# Nanobody design against a Bacteroidota methyltransferase type 11

Target, methyltransferase type 11 from Bacteroidota (possibly a single domain): MVRVFKTNITDTNLADEFIDSIHLNFSNYIANFDLEDCDNILRIESFNNEICRDSIINLLAEKGFYAEELPD

Starting nanobody, numbered sequentially along the chain: QVQLQESGGGLVQAGGSLRLSCAASGTTISTYNVGWYRQAPGKERELVAGINTYGGTMYADSVKSRFTISRDNAKNTVYLQMNSLKPEDTAVYYCAAMSRTRPEYSYWGQGTQVTVSS

Predicted structure:
Amino acid sequence: MVRVFKTNITDTNLADEFIDSIHLNFSNYIANFDLEDCDNILRIESFNNEICRDSIINLLAEKGFYAEELPD
Amino acid sequence: QVQLQESGGGLVQAGGSLRLSCAASGTTISTYNVGWYRQAPGKERELVAGINTYGGTMYADSVKSRFTISRDNAKNTVYLQMNSLKPEDTAVYYCAAMSRTRPEYSYWGQGTQVTVSS
Repeated sequence: MVRVFKTNITDTNLADEFIDSIHLNFSNYIANFDLEDCDNILRIESFNNEICRDSIINLLAEKGFYAEELPD
Repeated sequence: QVQLQESGGGLVQAGGSLRLSCAASGTTISTYNVGWYRQAPGKERELVAGINTYGGTMYADSVKSRFTISRDNAKNTVYLQMNSLKPEDTAVYYCAAMSRTRPEYSYWGQGTQVTVSS
């Protein structure tokens, strides 16, 4: 399963910190950013059918950043 | 320059085992999300196992409990241990190192053939 988020993360070092946090908190997720995209895309992949959208949004919000899941 | 070299493929009887290796040069493999993909003739390439930068692992349902992905940072190598092999596991297996923030800096190996005979 794949979920894609628009974010306001523009800094490479900060993006790396968020990826580390996601992998630490969700050990069966694979996360990457595409910071060349104008929407600063965060992509999350997992083989199970559950990717917890709200946990990802809240993880960014706790540090004052924003994520919005993009439709198919 | 970054290179990924797969090895360990070959011909094996059904029920047998193989261990694939993906040795990286020109980079540190642990800084990438790494996946093993396979492609059978006439089929699309599919992800079968992945390991994230924290060592968390994931598996496709078709290989779960039979395949194990692991990483040896000292050897700069990712492995795929394949047990209880079936004829439907026959494919070319590729490792891929996926960049965390810059997708254009992702790398693929050239592939290694695995053939499982009944």

Every structure and effect on binding described here came from computation, not experiment.

1. M98P, in the binder's CDR3, was predicted to be damaging. Neither this candidate nor the starting design could be placed reliably on the target, so no contacts explained the result. The starting design remained the running best.

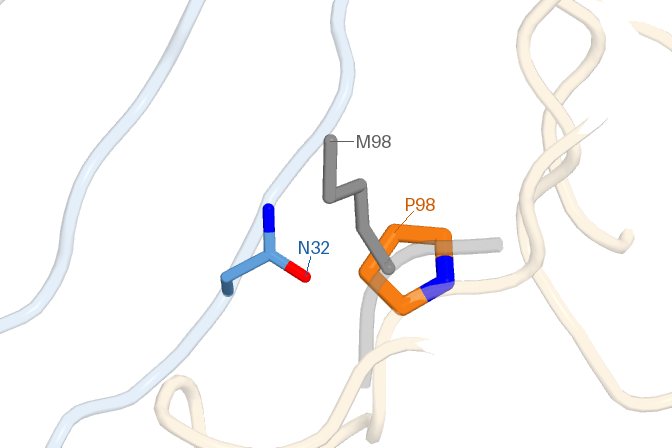
Binder edit M98P near target Asn32, with the old side chain in gray, the new one in orange and the target in blue. Throughout, dashed lines are the polar contacts of just the one model drawn; the description keeps to bonds found in a majority of the models.

2. G56F in CDR2 and S99Y in CDR3 were together predicted to be damaging. Both put aromatic rings in place of small residues, but with the binding mode still unresolved, neither could be singled out. Both were dropped.

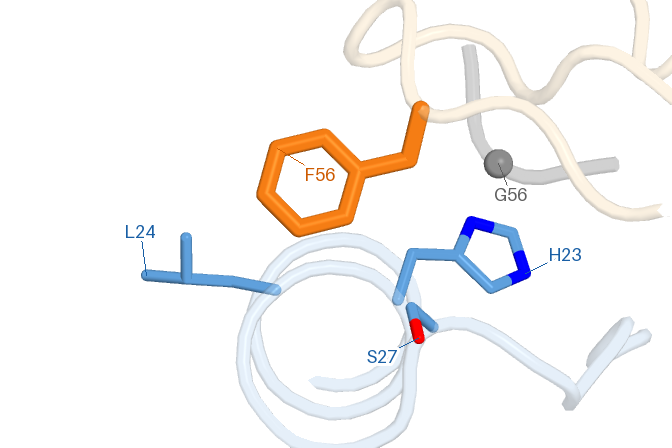
G56F with target His23, Leu24 and Ser27.

3. For Y59F in CDR2, the prediction was that it would be tolerated. Removing the hydroxyl left the placement as uncertain as before, and the edit was not kept.

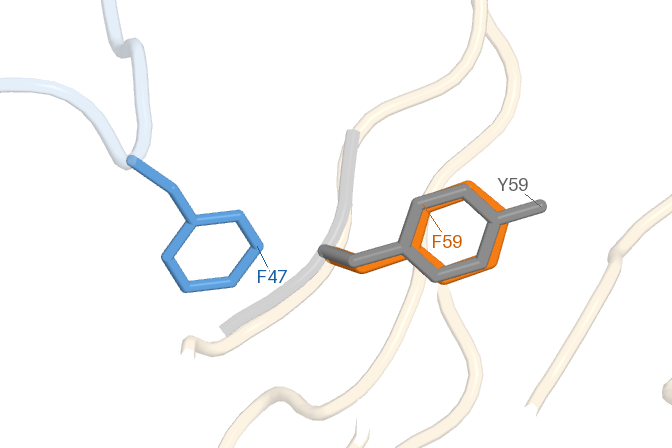
Y59F beside target Phe47.

4. Pairing T101G with P103Y in CDR3 was predicted to be damaging. Adding a glycine and removing a proline may have loosened the loop, though there was no dependable complex to support this. The running best stood.

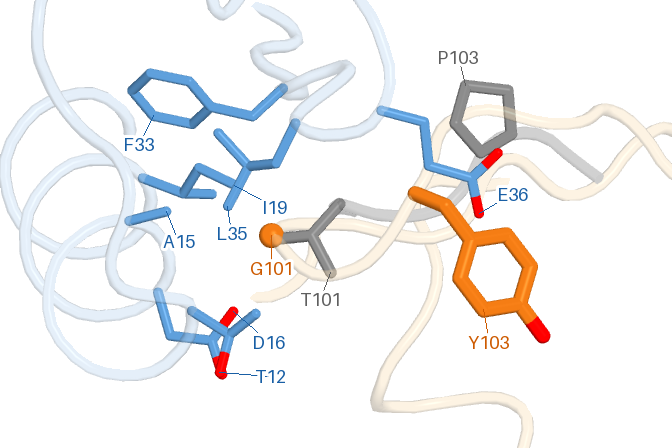
T101G and P103Y with target residues including Asp16, Phe33 and Leu35.

5. Y54W in CDR2 came with P103S in CDR3, a combination predicted to be damaging. The model again gave no trustworthy contacts to interpret, and the candidate was discarded.

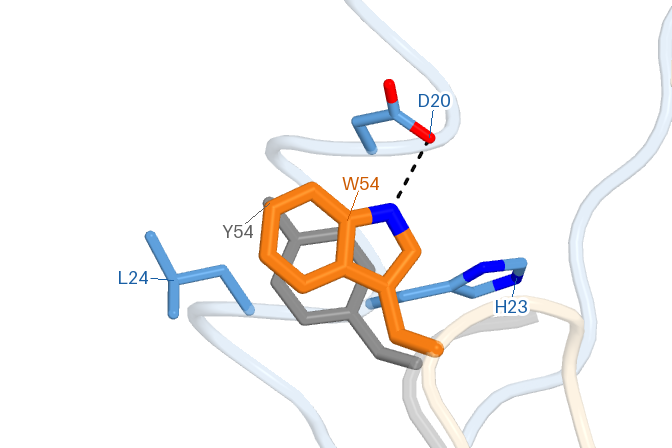
Y54W with target Asp20, His23 and Leu24.

6. M58S in CDR2 was predicted to be neutral. Trading a long hydrophobic side chain for a small polar one did not settle the binder's orientation, so the starting design stayed.

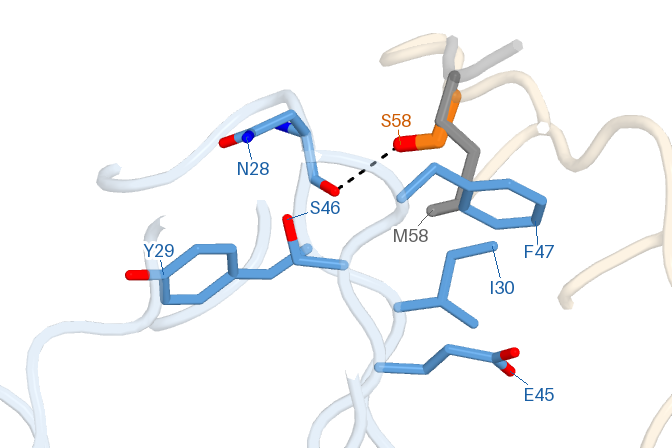
M58S with target residues including Ile30, Glu45 and Phe47.

7. T101L and R102Y, adjacent in CDR3, were predicted to be advantageous, and a well-defined complex appeared. Binder Leu101 nestled against target Thr12, Ala15, Asp16, Phe33 and Leu35, forming a backbone-to-backbone hydrogen bond with Leu35. Binder Tyr102 lay against target Leu35 and Glu36. Covering this partly hydrophobic patch between helix and strand probably anchored the loop, although the edits' shares could not be separated. This candidate became the running best.

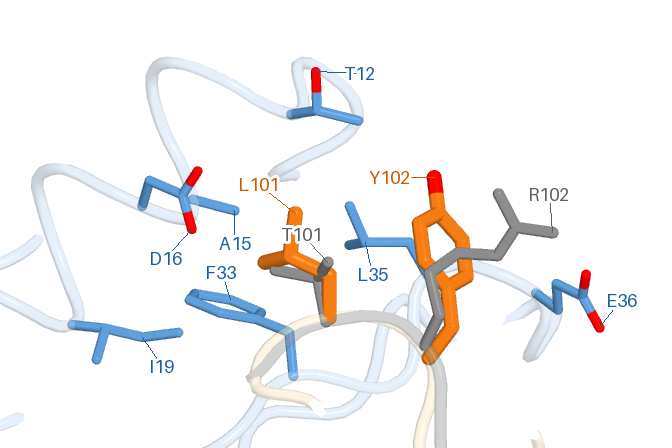
T101L and R102Y with target residues including Ala15, Phe33, Leu35 and Glu36.

8. L101P was predicted to be severely damaging. The leucine had touched the target helix and hydrogen-bonded to target Leu35, whereas the proline candidate had no reliable placement. Proline has less reach, lacks a backbone NH and restricts loop shape, any of which could have undone the anchor. Leu101 was retained.

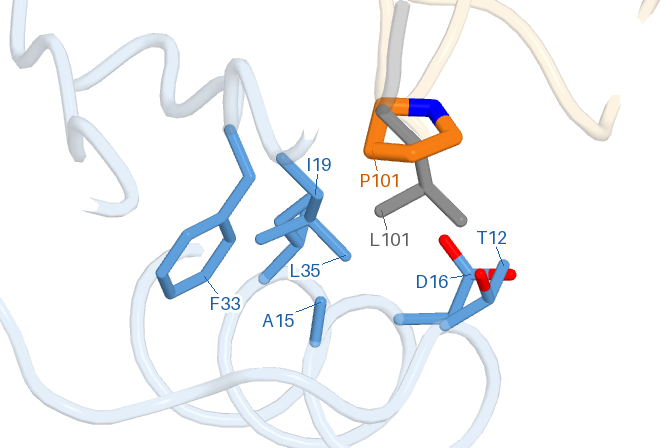
L101P with target residues including Thr12, Ala15, Asp16 and Leu35.

9. N52Y in CDR2 and S99K in CDR3 were jointly predicted to be highly damaging. Binder Asn52 had rested on target His23 and hydrogen-bonded to the backbone of Ser27 and Tyr29, while binder Ser99 had only grazed target Asn32. With the larger side chains, the defined binding mode disappeared, perhaps through crowding at either site. Neither edit was kept.

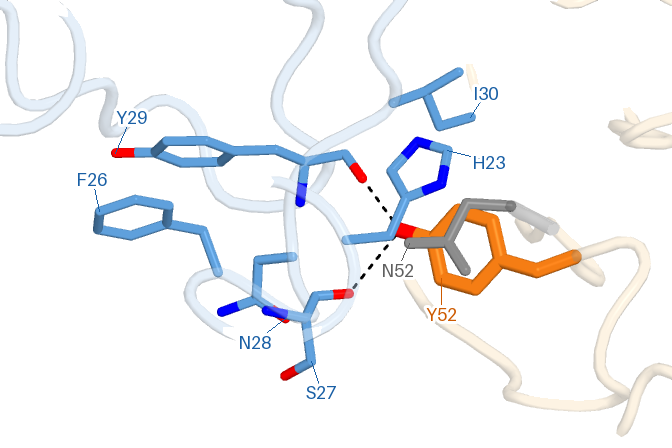
N52Y with target residues including His23, Ser27 and Tyr29.

10. Combining Y54F in CDR2 with E104R in CDR3 was predicted to be advantageous. Binder Phe54 touched target Asp20, His23 and Leu24, just as the tyrosine had. Binder Glu104 had sat close to the like charges of target Asp34 and Glu36, whereas Arg104 formed a salt bridge with Glu36. Turning repulsion into attraction was a plausible explanation, but the edits were not tested apart. Both entered the running best.

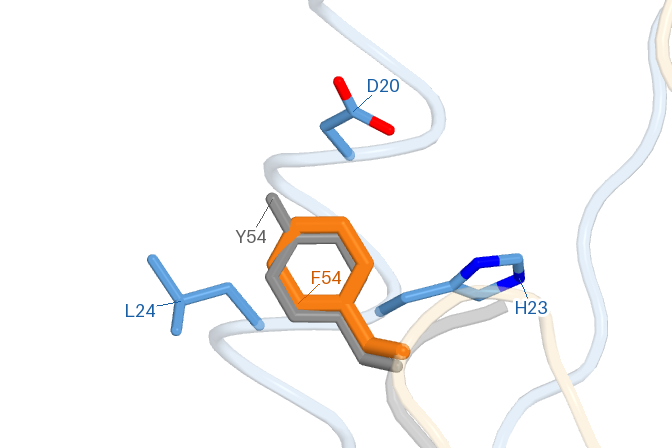
Y54F with target Asp20, His23 and Leu24.

11. G56D in CDR2 was predicted to be very damaging. Binder Gly56 had made only glancing contact with target Ser27, yet with aspartate the complex could no longer be modelled with confidence. Since phenylalanine here had also been part of an unfavorable pair, the loop may have needed glycine's small size or backbone freedom. Gly56 stayed.

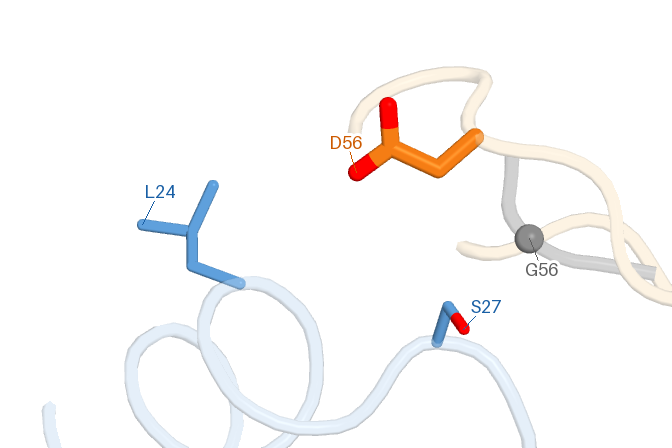
G56D with target Leu24 and Ser27.

12. P103Y, this time alone, was predicted to be advantageous. Binder Pro103 had leaned on target Asp34; Tyr103 instead met Asn32 and Arg43 and made a backbone-to-backbone hydrogen bond with Phe33. Restoring a backbone NH probably helped CDR3 pair with the target strand. Elsewhere, binder Asn33 gained a hydrogen bond to target Asn32, and binder Leu47 and Met98 reached target Glu45 and Ile30, respectively, while binder Leu101 lost contact with target Phe33. The edit was carried forward. In candidate 4 it had accompanied Gly101, in a loop that presumably lacked an anchor.

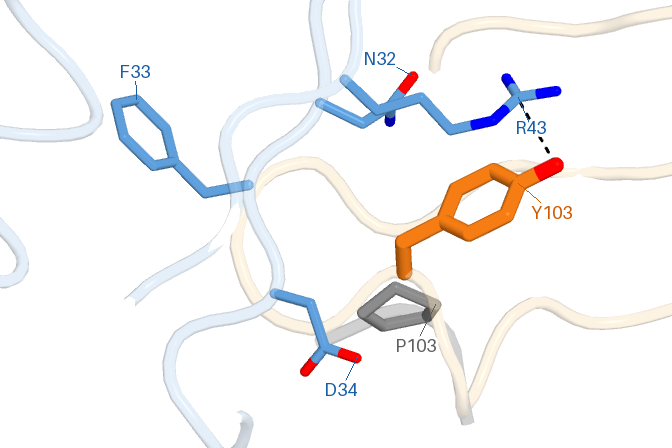
P103Y with target Asn32, Phe33, Asp34 and Arg43.

13. N52D was predicted to be strongly advantageous. Binder Asn52's packing against target His23 and its bonds to the Ser27 and Tyr29 backbone gave way to a hydrogen bond from Asp52 to His23. Binder Tyr37 gained contact with target Glu45. Meanwhile, binder Thr53 lost its hydrogen bond to target His23, binder Phe54 its packing there, and binder Asn33 its bond to target Asn32. A carboxylate may have suited the histidine better than an amide, though the contacts did not fully explain so large a gain. The running best now carried Asp52.

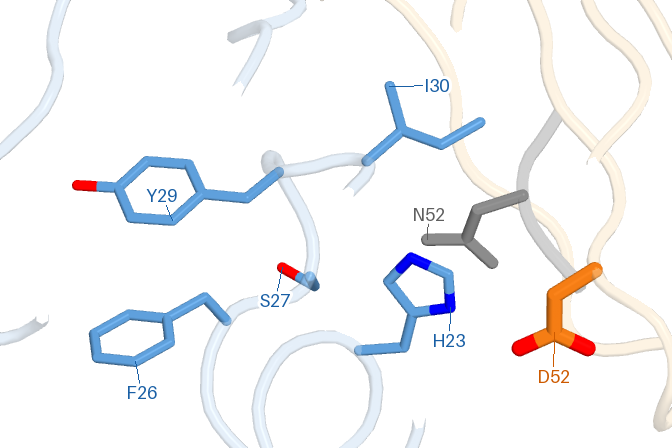
N52D with target residues including His23, Ser27 and Tyr29.

14. With D52M and Y103F, the combined change was predicted to be damaging. Binder Met52 lay against target His23 and Ile30 without the aspartate's hydrogen bond. Binder Phe103 kept the ring and backbone contacts but lost a hydrogen bond that Tyr103 had by then formed with target Arg43. Binder Met58 also shifted from target Ile30 to His23, Ser27 and Asn28. Either lost bond could have mattered, and both edits were dropped.

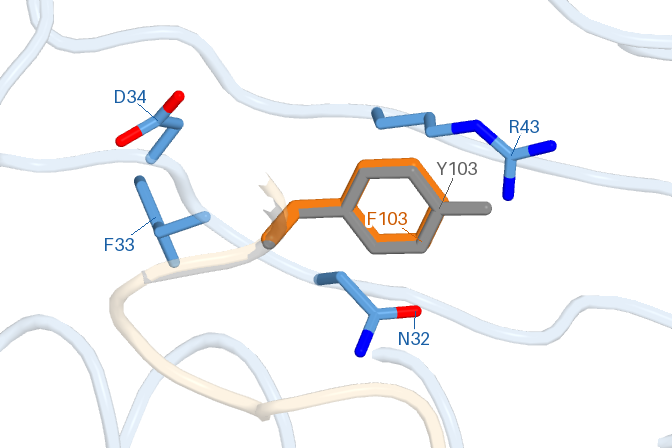
Y103F with target Asn32, Phe33, Asp34 and Arg43.

15. L101M and Y103R made a pair predicted to be severely damaging. Binder Met101 reproduced the leucine's contacts, but Arg103 turned to target Asp34, giving up Asn32, Arg43 and the backbone bond with Phe33. Binder Tyr102 also lost its backbone bond with target Phe33, and binder Arg104 lost its packing and salt bridge with target Asp34. The new arginine may have displaced its neighbor and disturbed strand pairing, although a cost from methionine could not be excluded. The running best was unchanged.

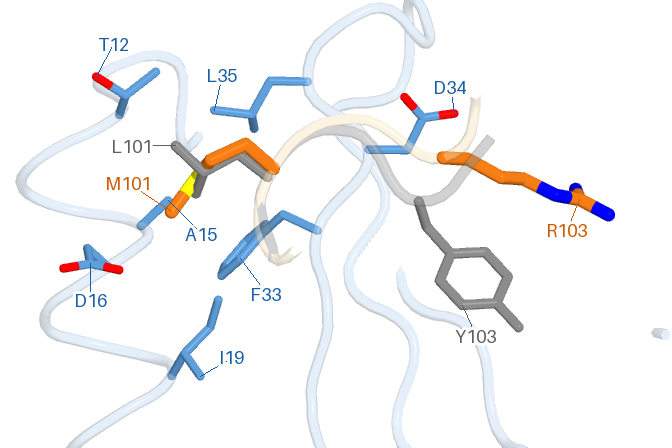
L101M and Y103R with target residues including Asp16, Phe33, Asp34 and Leu35.

16. Y59V together with Y103F was predicted to be tolerated. Binder residue 59 only brushed target Phe47 in either form. Binder Phe103 again kept the tyrosine's contacts except the hydrogen bond to target Arg43, and binder Met58 lost contact with target Ile30. This suggested that the hydroxyl was dispensable and that D52M was the likelier liability in candidate 14. Neither edit was adopted.

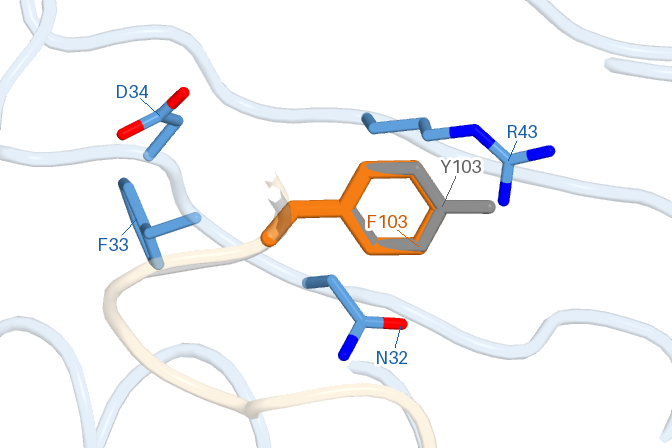
Y103F beside target Asn32, Phe33, Asp34 and Arg43.

Candidate 13 was the best overall, carrying N52D, Y54F, T101L, R102Y, P103Y and E104R. It had a confidently modelled interface and was predicted to bind far better than the starting design.

Final sequence: QVQLQESGGGLVQAGGSLRLSCAASGTTISTYNVGWYRQAPGKERELVAGIDTFGGTMYADSVKSRFTISRDNAKNTVYLQMNSLKPEDTAVYYCAAMSRLYYRYSYWGQGTQVTVSS

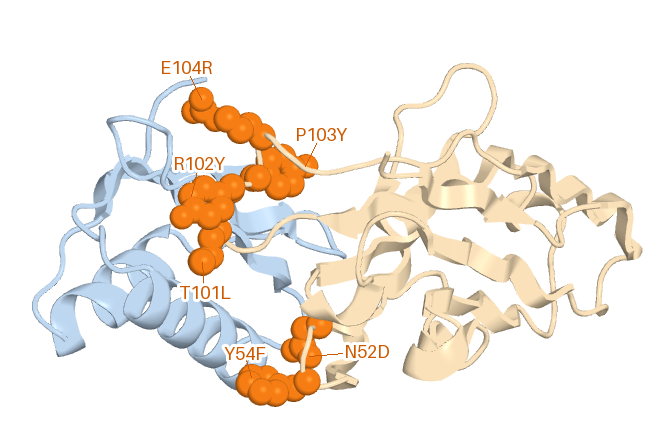
The whole final complex, with the target pale blue, the binder pale orange and side chains that differ from the start as orange spheres.

Against this target, the predictions favored a CDR3 whose backbone, from residues 100 to 103, hydrogen-bonded with target Phe33 and Leu35. The preferred loop had a hydrophobic leucine at 101 against the target helix, tyrosine at 102 over target Leu35 and Glu36, and an aromatic ring at 103 against target Asn32 and Arg43. Positive charges flanked it: in the final model, binder Arg100 formed salt bridges with target Asp16 and Asp20, and binder Arg104 with target Asp34 and Asp37.

In CDR2, they favored a short acidic side chain at 52 for target His23, with phenylalanine at 54 beside target Asp20 and glycine at 56. The binder's framework residues Tyr37 and Leu47, never varied, extended the interface over target Glu45 and Phe47. The predictions disfavored proline at 101 or 103 (and, in the starting design, at 98) and aspartate at 56. Less certainly, because the evidence came from paired edits, they also argued against bulky residues at 52, arginine at 103 and a negative charge at 104.